Researcher: Which surface of the target does the binder cover?

Modeller: It covers a loop and the helices on either side, along with neighbouring strands and the C-terminal end. The target is an ArsR/SmtB family metalloregulator from a Patescibacteria bacterium, and the binder is an antibody Fv. All structures and outcomes here come from computation, not experiment.

Researcher: The target sequence is: MNRGRILELQCKALGNAKRLNILIHLKDGSMESVSEIAQIISLRIKPTSKHLQKLEAAYLLERRKRGLHVYYHLPLKRPAVLKAVLKTLN

The starting design is: VH: EVQLQQSGAELVKPGASVKLSCKASGYTSTYYRIHWVKQRPGRGLEWIGRIYTSNGYTKYNEKFKSKATLTVDKPSSTAYMQLSSLTSEDSAVYYCARNDLDEPGYFDYWGQGTTLTVSS VL: QAVVTQESALTTSPGETVTLTCRSSTGAEEFYGWGNWVQEKPDHLFTGLIGGTSNRIPGVPARFSGSLIGNKAALTITGAQTEDEAIYFCALEDGTTIVFGGGTKLTVL

Predicted complex (target, then binder):
């Protein structure tokens, strides 16, 4: 996938208030489950999972399994567009 | 420069409650977390929990869920930890700490600590 | 809950390079990007050094660096100084809580 396509996915994923809210709450490197993120953004689990899938597909979020549990966190190496968005929201 | 100023030492009796404070200055963003940490000699450091200053959402170490209550007052940039039903096991130094980076990190800046002594 | 293990004590000399290590008892090693290093000096003076395994906090001297070595988080002090004599804690998130190591007492002689 070329860089223009990746950036397009990232810009589309960033164009949502709930997804921006997810990202700002994870900026310190915390790992949170789907249910914890759902509480943070005041949504039910299924719509929250769809937001997380969109962020992951855009390389703005990563998942990690720990036993039977799945946690989400920001990428260890953050894309430039993500850094700029988090700085703007700060 | 980010500074965390904690409330002064407390001497309290068993069964009482106490409310410790942690005032942040030098950085006014509402998108950070305040962490609370307990230190006892020979017991190392224990993470109690954290609170998001933007909306008051909390996460607790399970061990402390029935002991500690975290709150925040956004206008004064002050986080609070209430400890209830105090026993001698609650005697410790309590710290607040916060992140400051856009990168991963939990404990970038620390308060000076508050000594709590629970004595009969 | 994970157990985070550190050396209990290390001794070095001014100008030497010393490395402190931090290991988790769980499978968290593949995500050492959540390693934090904190310095405690006398009178309960805590200072953050490293976040995100390798991110030096602003104002921390360049002689401090964080990394992964094998399956451990590492704090390296390149050219140790006498004021680096302190206790060093690492911390990791295990998915439900943040767990501290027992601390490493570094002596600089």
């Amino acid at each position: 996938m070329n860089r223009g396509r990746i950036l397009e996915l990232q810009c589309k994923a960033l164009g949502n208030a709930k997804r921006l809210n997810i990202l700002i709450h994870l900026k310190d490197g915390s790992m949170e489950s789907v249910s914890e993120i759902a509480q943070i953004i005041s949504l039910r689990i299924k719509p929250t999972s769809k937001h997380l899938q969109k962020l992951e597909a855009a390389y703005l979020l990563e998942r990690r399994k720990r036993g039977l549990h799945v946690y989400y966190h920001l990428p260890l190496k953050r894309p430039a567009v993500l850094k700029a968005v988090l700085k703007t929201l700060n | 420069e980010v500074q965390l100023q904690q409330s002064g030492a407390e001497l309290v009796k068993p069964g009482a409650s106490v409310k410790l404070s942690c005032k942040a200055s030098g950085y006014t963003s509402t998108y950070y977390r305040i962490h609370w940490v307990k230190q006892r000699p020979g017991r190392g450091l224990e993470w109690i929990g954290r609170i998001y200053t933007s909306n008051g959402y909390t996460k607790y170490n399970e061990k402390f869920k029935s002991k500690a209550t975290l709150t925040v007052d956004k206008p004064s940039s002050t986080a609070y930890m209430q400890l209830s039903s105090l026993t001698s096991e609650d005697s410790a130094v309590y710290y607040c700490a916060r992140n400051d980076l856009d990168e991963p990190g939990y404990f970038d800046y620390w308060g000076q600590g508050t000594t709590l002594t629970v004595s009969s | 809950q994970a157990v985070v293990t550190q050396e209990s004590a290390l001794t070095t000399s001014p100008g030497e390079t010393v490395t402190l290590t931090c290991r988790s008892s769980t499978g968290a090693e593949e995500f050492y990007g959540w390693g934090n290093w904190v310095q405690e000096k006398p009178d309960h003076l805590f200072t953050g050094l490293i976040g995100g395994t390798s991110n030096r906090i602003p104002g921390v001297p360049a002689r401090f660096s964080g990394s992964l070595i094998g399956n451990k988080a590492a704090l390296t002090i390149t050219g140790a100084q006498t004021e680096d004599e302190a206790i060093y804690f690492c911390a990791l998130e295990d998915g439900t809580t943040i767990v501290f190591g027992g601390g490493t007492k570094l002596t600089v002689l």

Modeller: H: marks the binder's heavy chain and L: its light chain, while unprefixed residues belong to the target. Numbering is sequential along each chain. Each trial builds on the best design so far, the reference, and is compared with it.

Researcher: Does the variant with H:Arg33Asn and H:Tyr106Phe enhance binding?

Modeller: Yes, it enhances predicted binding and becomes the reference. H:Arg33 forms a salt bridge with Asp28 and hydrogen bonds to Ser30 and the His25 backbone; the shorter asparagine just hydrogen-bonds to Asp28. H:Tyr106 lies along the loop from Asp28 to Ser30 and bonds to the Gly29 backbone, whereas phenylalanine only grazes Asp28. Some other contacts go too, but new hydrogen bonds from H:Tyr52 to Ser30 and from H:Lys59 to the Met31 backbone may compensate.

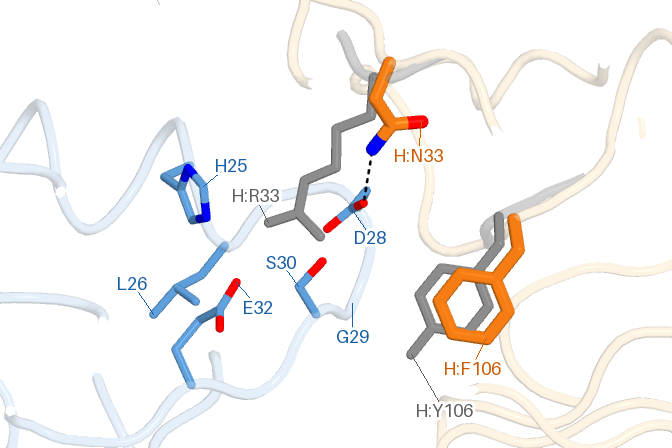
H:Arg33Asn and H:Tyr106Phe near Asp28, Gly29 and Ser30, with old side chains gray, new ones orange and target residues blue. Dashes in these pictures mark polar contacts in a single prediction; the text counts only contacts that most of the models share.

Researcher: If I introduce H:Asn99Tyr, H:Leu101Phe and H:Pro104Tyr, what happens to binding?

Modeller: Predicted binding decreases sharply, so the reference stands. There, H:Asn99 rests against Asp28, the H:Leu101 backbone bonds to Lys27, and H:Pro104 meets Arg78. The variant cannot be placed reliably on the target, so it is only a guess that the added rings crowd or reshape CDR-H3.

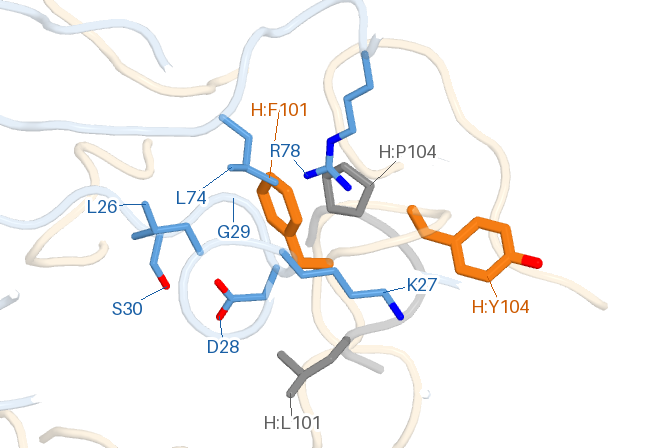
H:Leu101Phe and H:Pro104Tyr laid onto the reference pose, near Lys27, Asp28 and Arg78.

Researcher: What consequence does L:Trp34Tyr have for binding?

Modeller: Modelled binding becomes stronger, and the replacement is kept. In CDR-L1, tryptophan bonds to the Gly29 backbone and touches Gly29, Met31, His73 and Leu76. The smaller tyrosine retains only Met31, while H:Tyr31 gains contact with Leu89. The local losses don't explain the gain, though the binder may settle differently.

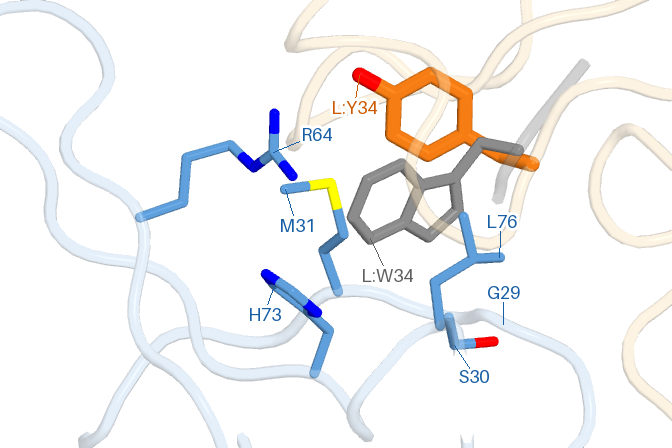
L:Trp34Tyr beside Gly29, Met31, His73 and Leu76.

Researcher: Does H:Tyr52His enhance binding?

Modeller: No, it reduces predicted binding and is dropped. Either ring at this CDR-H2 position lies against His25. The visible loss is elsewhere, in the hydrogen bond from H:Asp102 to Asn90, which suggests an indirect effect.

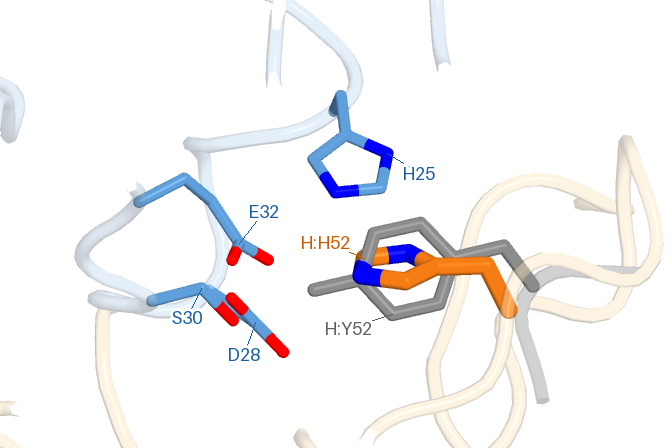
H:Tyr52His with His25, Asp28, Ser30 and Glu32.

Researcher: Suppose I introduce H:Tyr52Asp, H:Tyr57Asp and H:Asn99Ser. What happens?

Modeller: Computed binding falls steeply, and none is kept. In the reference both tyrosines contact His25, H:Tyr57 also covers Ile40, and H:Asn99 touches Asp28. The variant has no dependable modelled position. Plausibly it suffers from losing the rings and bringing negative charges toward Asp28, Glu32 and Glu36.

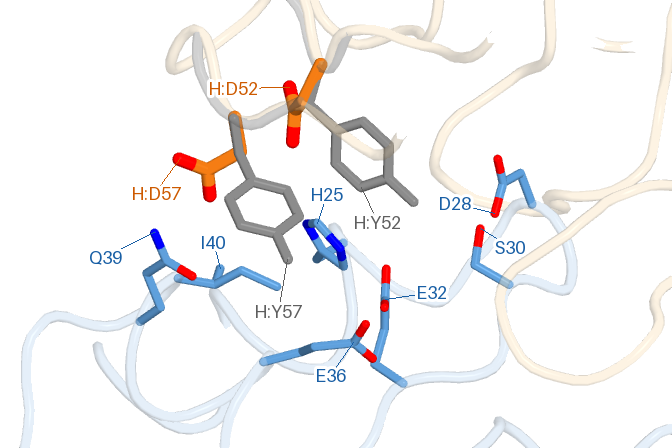
H:Tyr52Asp and H:Tyr57Asp overlaid on the reference pose, near His25, Glu32, Glu36 and Ile40.

Researcher: What consequence do H:Tyr52Phe, H:Tyr57Leu and L:Gly95His have?

Modeller: Predicted binding becomes much weaker, so the reference stays. The tyrosines cover His25 and Ile40, while L:Gly95 in CDR-L3 just brushes Met31, Arg66 and Tyr71. Histidine might not fit there, or leucine might replace a ring poorly, but the variant's placement is too uncertain to tell.

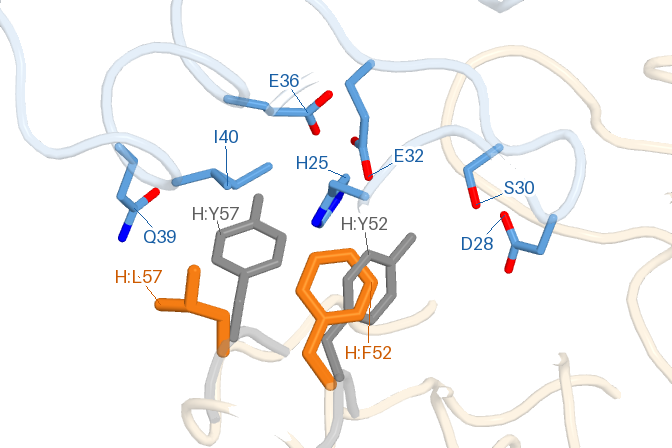
H:Tyr52Phe and H:Tyr57Leu superimposed on the reference pose, near His25, Gln39 and Ile40.

Researcher: Does combining H:Tyr57Phe, H:Leu101Asp and H:Glu103Leu enhance binding?

Modeller: Yes, it enhances modelled binding, and all three carry forward. Without its hydroxyl, the H:57 ring shifts from His25 and Ile40 to Glu36, Gln39 and Ile40, a helix face whose side-chain carbons may suit a nonpolar ring. H:Asp101 keeps the backbone hydrogen bond to Lys27 and adds one to Asn90. H:Glu103 only skims Lys27, and leucine there makes no lasting contact. No single replacement can take the credit.

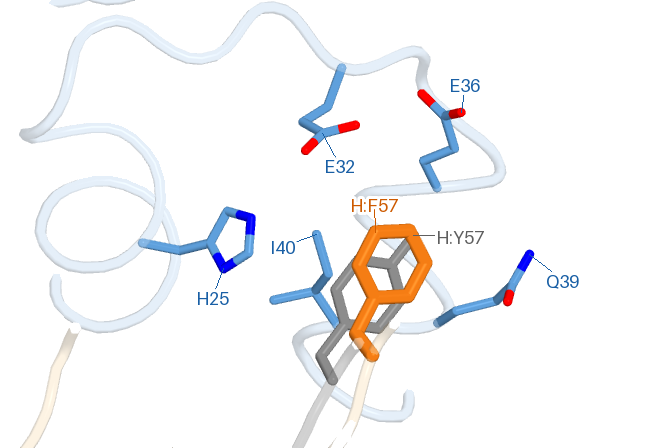
H:Tyr57Phe beside His25, Glu36, Gln39 and Ile40.

Researcher: What happens if I introduce H:Asn33Arg, H:Tyr52Ile and H:Phe57Tyr?

Modeller: Predicted binding decreases greatly, and the set is discarded. Arginine restores its earlier contacts and adds a salt bridge to Glu32. Isoleucine touches Ile40 instead of His25, and H:Tyr57 lacks phenylalanine's contact with Glu36. H:Lys59 also loses its bond to the Met31 backbone. Extra salt bridges evidently don't guarantee a gain.

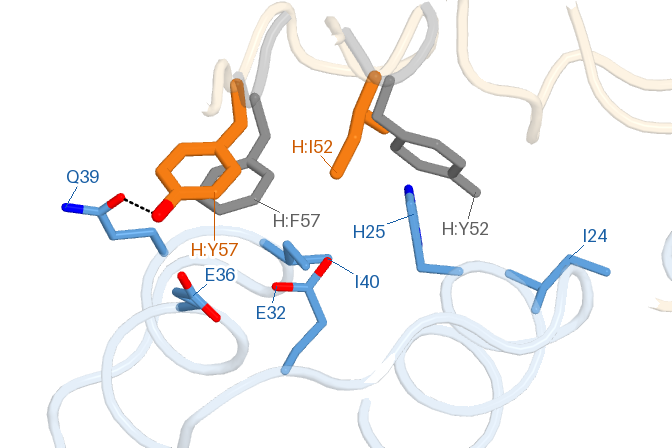
H:Tyr52Ile and H:Phe57Tyr near His25, Glu36, Gln39 and Ile40.

Researcher: What consequence do H:Asn33Leu, H:Tyr52Arg and H:Phe57Tyr have?

Modeller: Computed binding becomes far weaker, leaving the reference in place. Leucine touches Asp28 but cannot hydrogen-bond through its side chain, arginine reaches Asp28 and the His25 backbone, and H:Tyr57 retains only Ile40. Despite new bonds elsewhere, H:Tyr31 and H:Asp101 lose their backbone bonds to Lys27, and H:Asp101 its bond to Asn90, which may outweigh the gains.

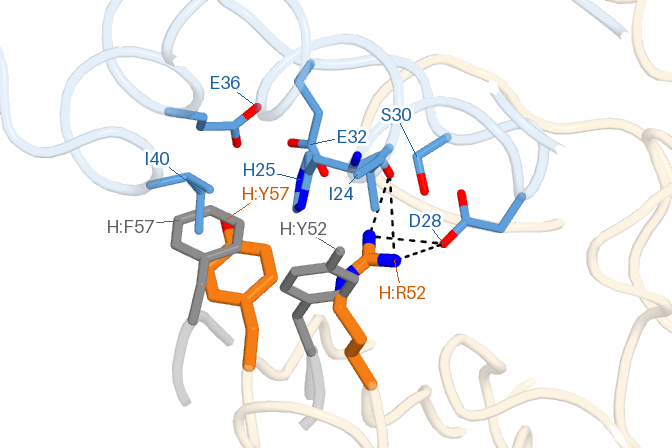
H:Tyr52Arg and H:Phe57Tyr near His25, Asp28, Glu36 and Ile40.

Researcher: Does H:Tyr52His enhance binding in the present reference?

Modeller: No, predicted binding is essentially unaltered, and tyrosine stays. Histidine again takes over the His25 contact, this time with no loss elsewhere. Its effect seems to depend on the surrounding sequence.

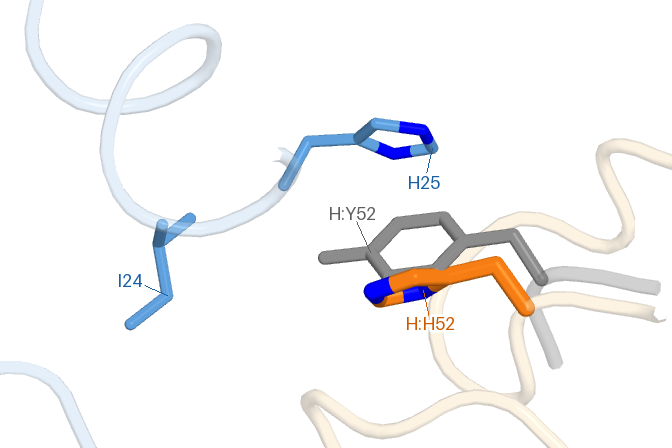
H:Tyr52His next to Ile24 and His25.

Researcher: Say I introduce H:Phe57Met and H:Gly105Lys. What happens?

Modeller: Modelled binding drops sharply, and neither is kept. Methionine covers the same helix residues as phenylalanine, and lysine preserves glycine's backbone bond to Asp28. However, H:Asp101 loses its bonds to Lys27 and Asn90, and H:Asp102 its bond to Asn90. A side chain at H:105 may distort CDR-H3, although methionine could contribute too.

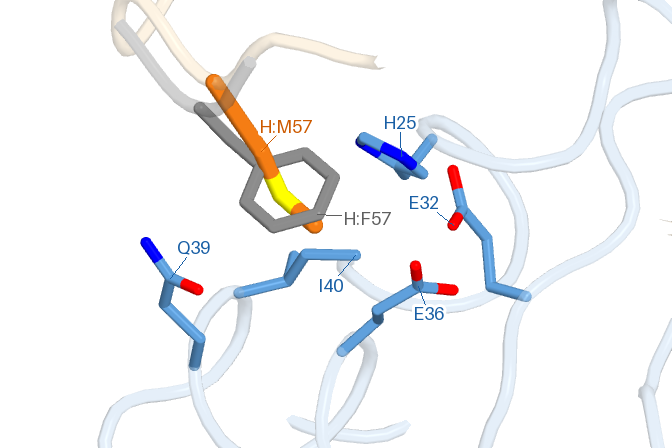
H:Phe57Met beside Glu36, Gln39 and Ile40.

Researcher: What consequence do H:Asn55Val, L:Tyr34Val and L:Glu93Ile have?

Modeller: Practically none; predicted binding is about the same, and the reference remains. The old side chains hydrogen-bond to the backbones of Ile40, Leu74 and Met31, respectively. The valines hardly reach the target, and isoleucine simply rests on Met31. Those bonds may be dispensable, or offset by new ones from H:Ser29 to Asn90 and H:Tyr52 to Glu32.

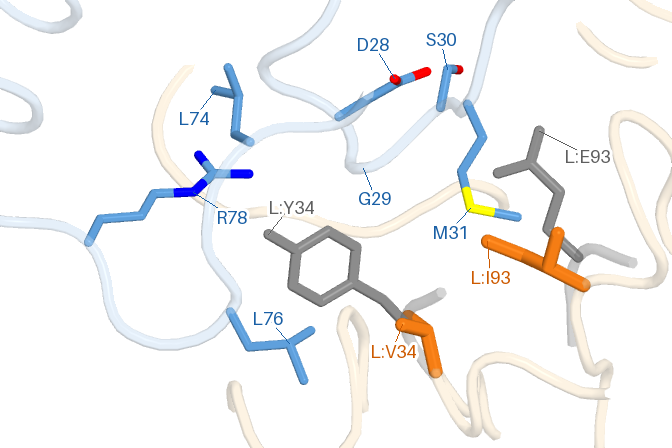
L:Tyr34Val and L:Glu93Ile near Gly29, Met31, Leu74 and Leu76.

Researcher: Does L:Gly33Phe enhance binding?

Modeller: No, computed binding is about the same, so glycine stays. It scarcely reaches Leu76, whereas phenylalanine lies against Arg64 and His73 on the strands. There appears to be room for a ring, but little reward.

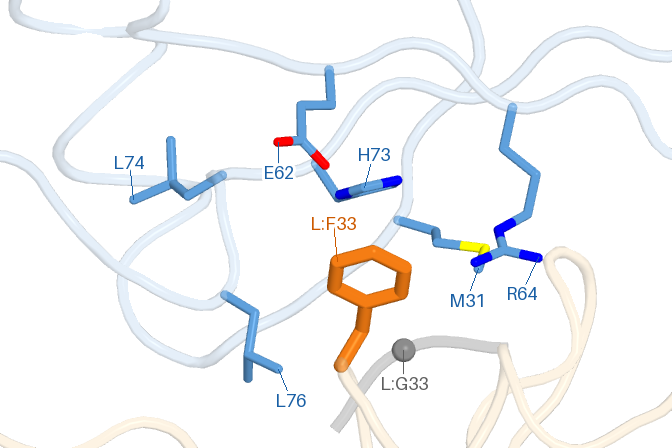
L:Gly33Phe with Arg64, His73 and Leu76.

Researcher: If I introduce H:Arg50Lys, H:Tyr52Ser and L:Tyr34Arg, what happens?

Modeller: Predicted binding increases, and this becomes the reference. Lysine preserves the hydrogen bond to Ser30 and the salt bridge to Glu32, while serine largely withdraws from His25. L:Tyr34 touches Gly29 and bonds to the Leu74 backbone; arginine instead bonds to the Gly29 backbone and lies along Met31 and His73. Its long chain and hydrogen-donating tip may suit that spot, but its contribution isn't isolated.

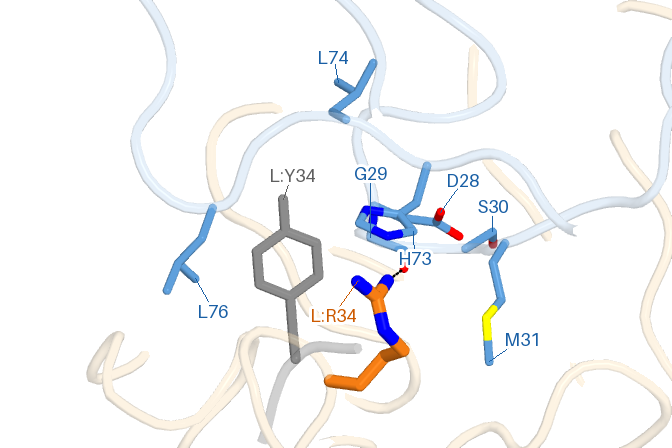
L:Tyr34Arg beside Gly29, Met31, His73 and Leu74.

Researcher: What consequence do H:Tyr31Glu, H:Asp101Phe and L:Asp94Thr have?

Modeller: Modelled binding becomes much weaker, and they are dropped. Glutamate keeps the backbone bond to Lys27 but gives up tyrosine's hydrophobic contacts with Ile24 and Leu89. H:Phe101 trades backbone hydrogen bonds for packing against Lys27, Leu86 and Asn90, and H:Asp102 loses its salt bridge to Lys87. L:Thr94 retains the backbone bond to Arg66, so the heavy-chain replacements seem likelier causes.

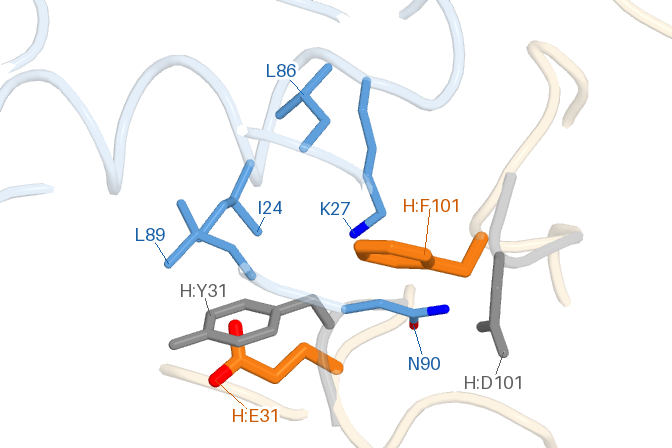
H:Tyr31Glu and H:Asp101Phe near Ile24, Lys27, Leu89 and Asn90.

Researcher: Which design is best overall?

Modeller: It carries H:Arg33Asn, H:Arg50Lys, H:Tyr52Ser, H:Tyr57Phe, H:Leu101Asp, H:Glu103Leu, H:Tyr106Phe and L:Trp34Arg. It is predicted to bind far better than the start, with a confidently modelled interface.

Its sequence is: VH: EVQLQQSGAELVKPGASVKLSCKASGYTSTYYNIHWVKQRPGRGLEWIGKISTSNGFTKYNEKFKSKATLTVDKPSSTAYMQLSSLTSEDSAVYYCARNDDDLPGFFDYWGQGTTLTVSS VL: QAVVTQESALTTSPGETVTLTCRSSTGAEEFYGRGNWVQEKPDHLFTGLIGGTSNRIPGVPARFSGSLIGNKAALTITGAQTEDEAIYFCALEDGTTIVFGGGTKLTVL

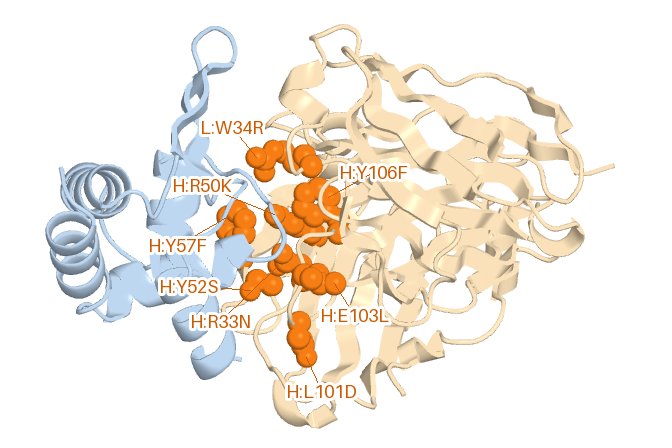
The whole final complex, with the target pale blue, the binder pale orange and side chains that differ from the start as orange spheres.

Researcher: What does this target want from a binder?

Modeller: The predictions favor polar partners for the loop from Asp28 to Glu32: asparagine at H:33, the glycine backbone at H:105 and arginine at L:34, with H:Phe106 packed alongside. Positive side chains at H:50 and H:59 meet the acidic patch of Glu32 and Glu36. Acidic ones at H:102, L:29 and L:30 pair with Lys87, Arg64 and Arg66, though no trial varies those three.

They also favor rings on the helices, H:Tyr31 against Ile24 and Leu89 and H:Phe57 against Glu36, Gln39 and Ile40, whereas H:52 can be small. The H:Asp101 backbone bonds to Lys27 and Asn90 look worth preserving, since their loss repeatedly accompanies large predicted declines.

They disfavor added bulk at H:99, H:101, H:104 and H:105, acids at H:31, H:52 and H:57, and giving up H:Phe57. Those warnings all come from combined replacements, so they apply most firmly to the combinations tried.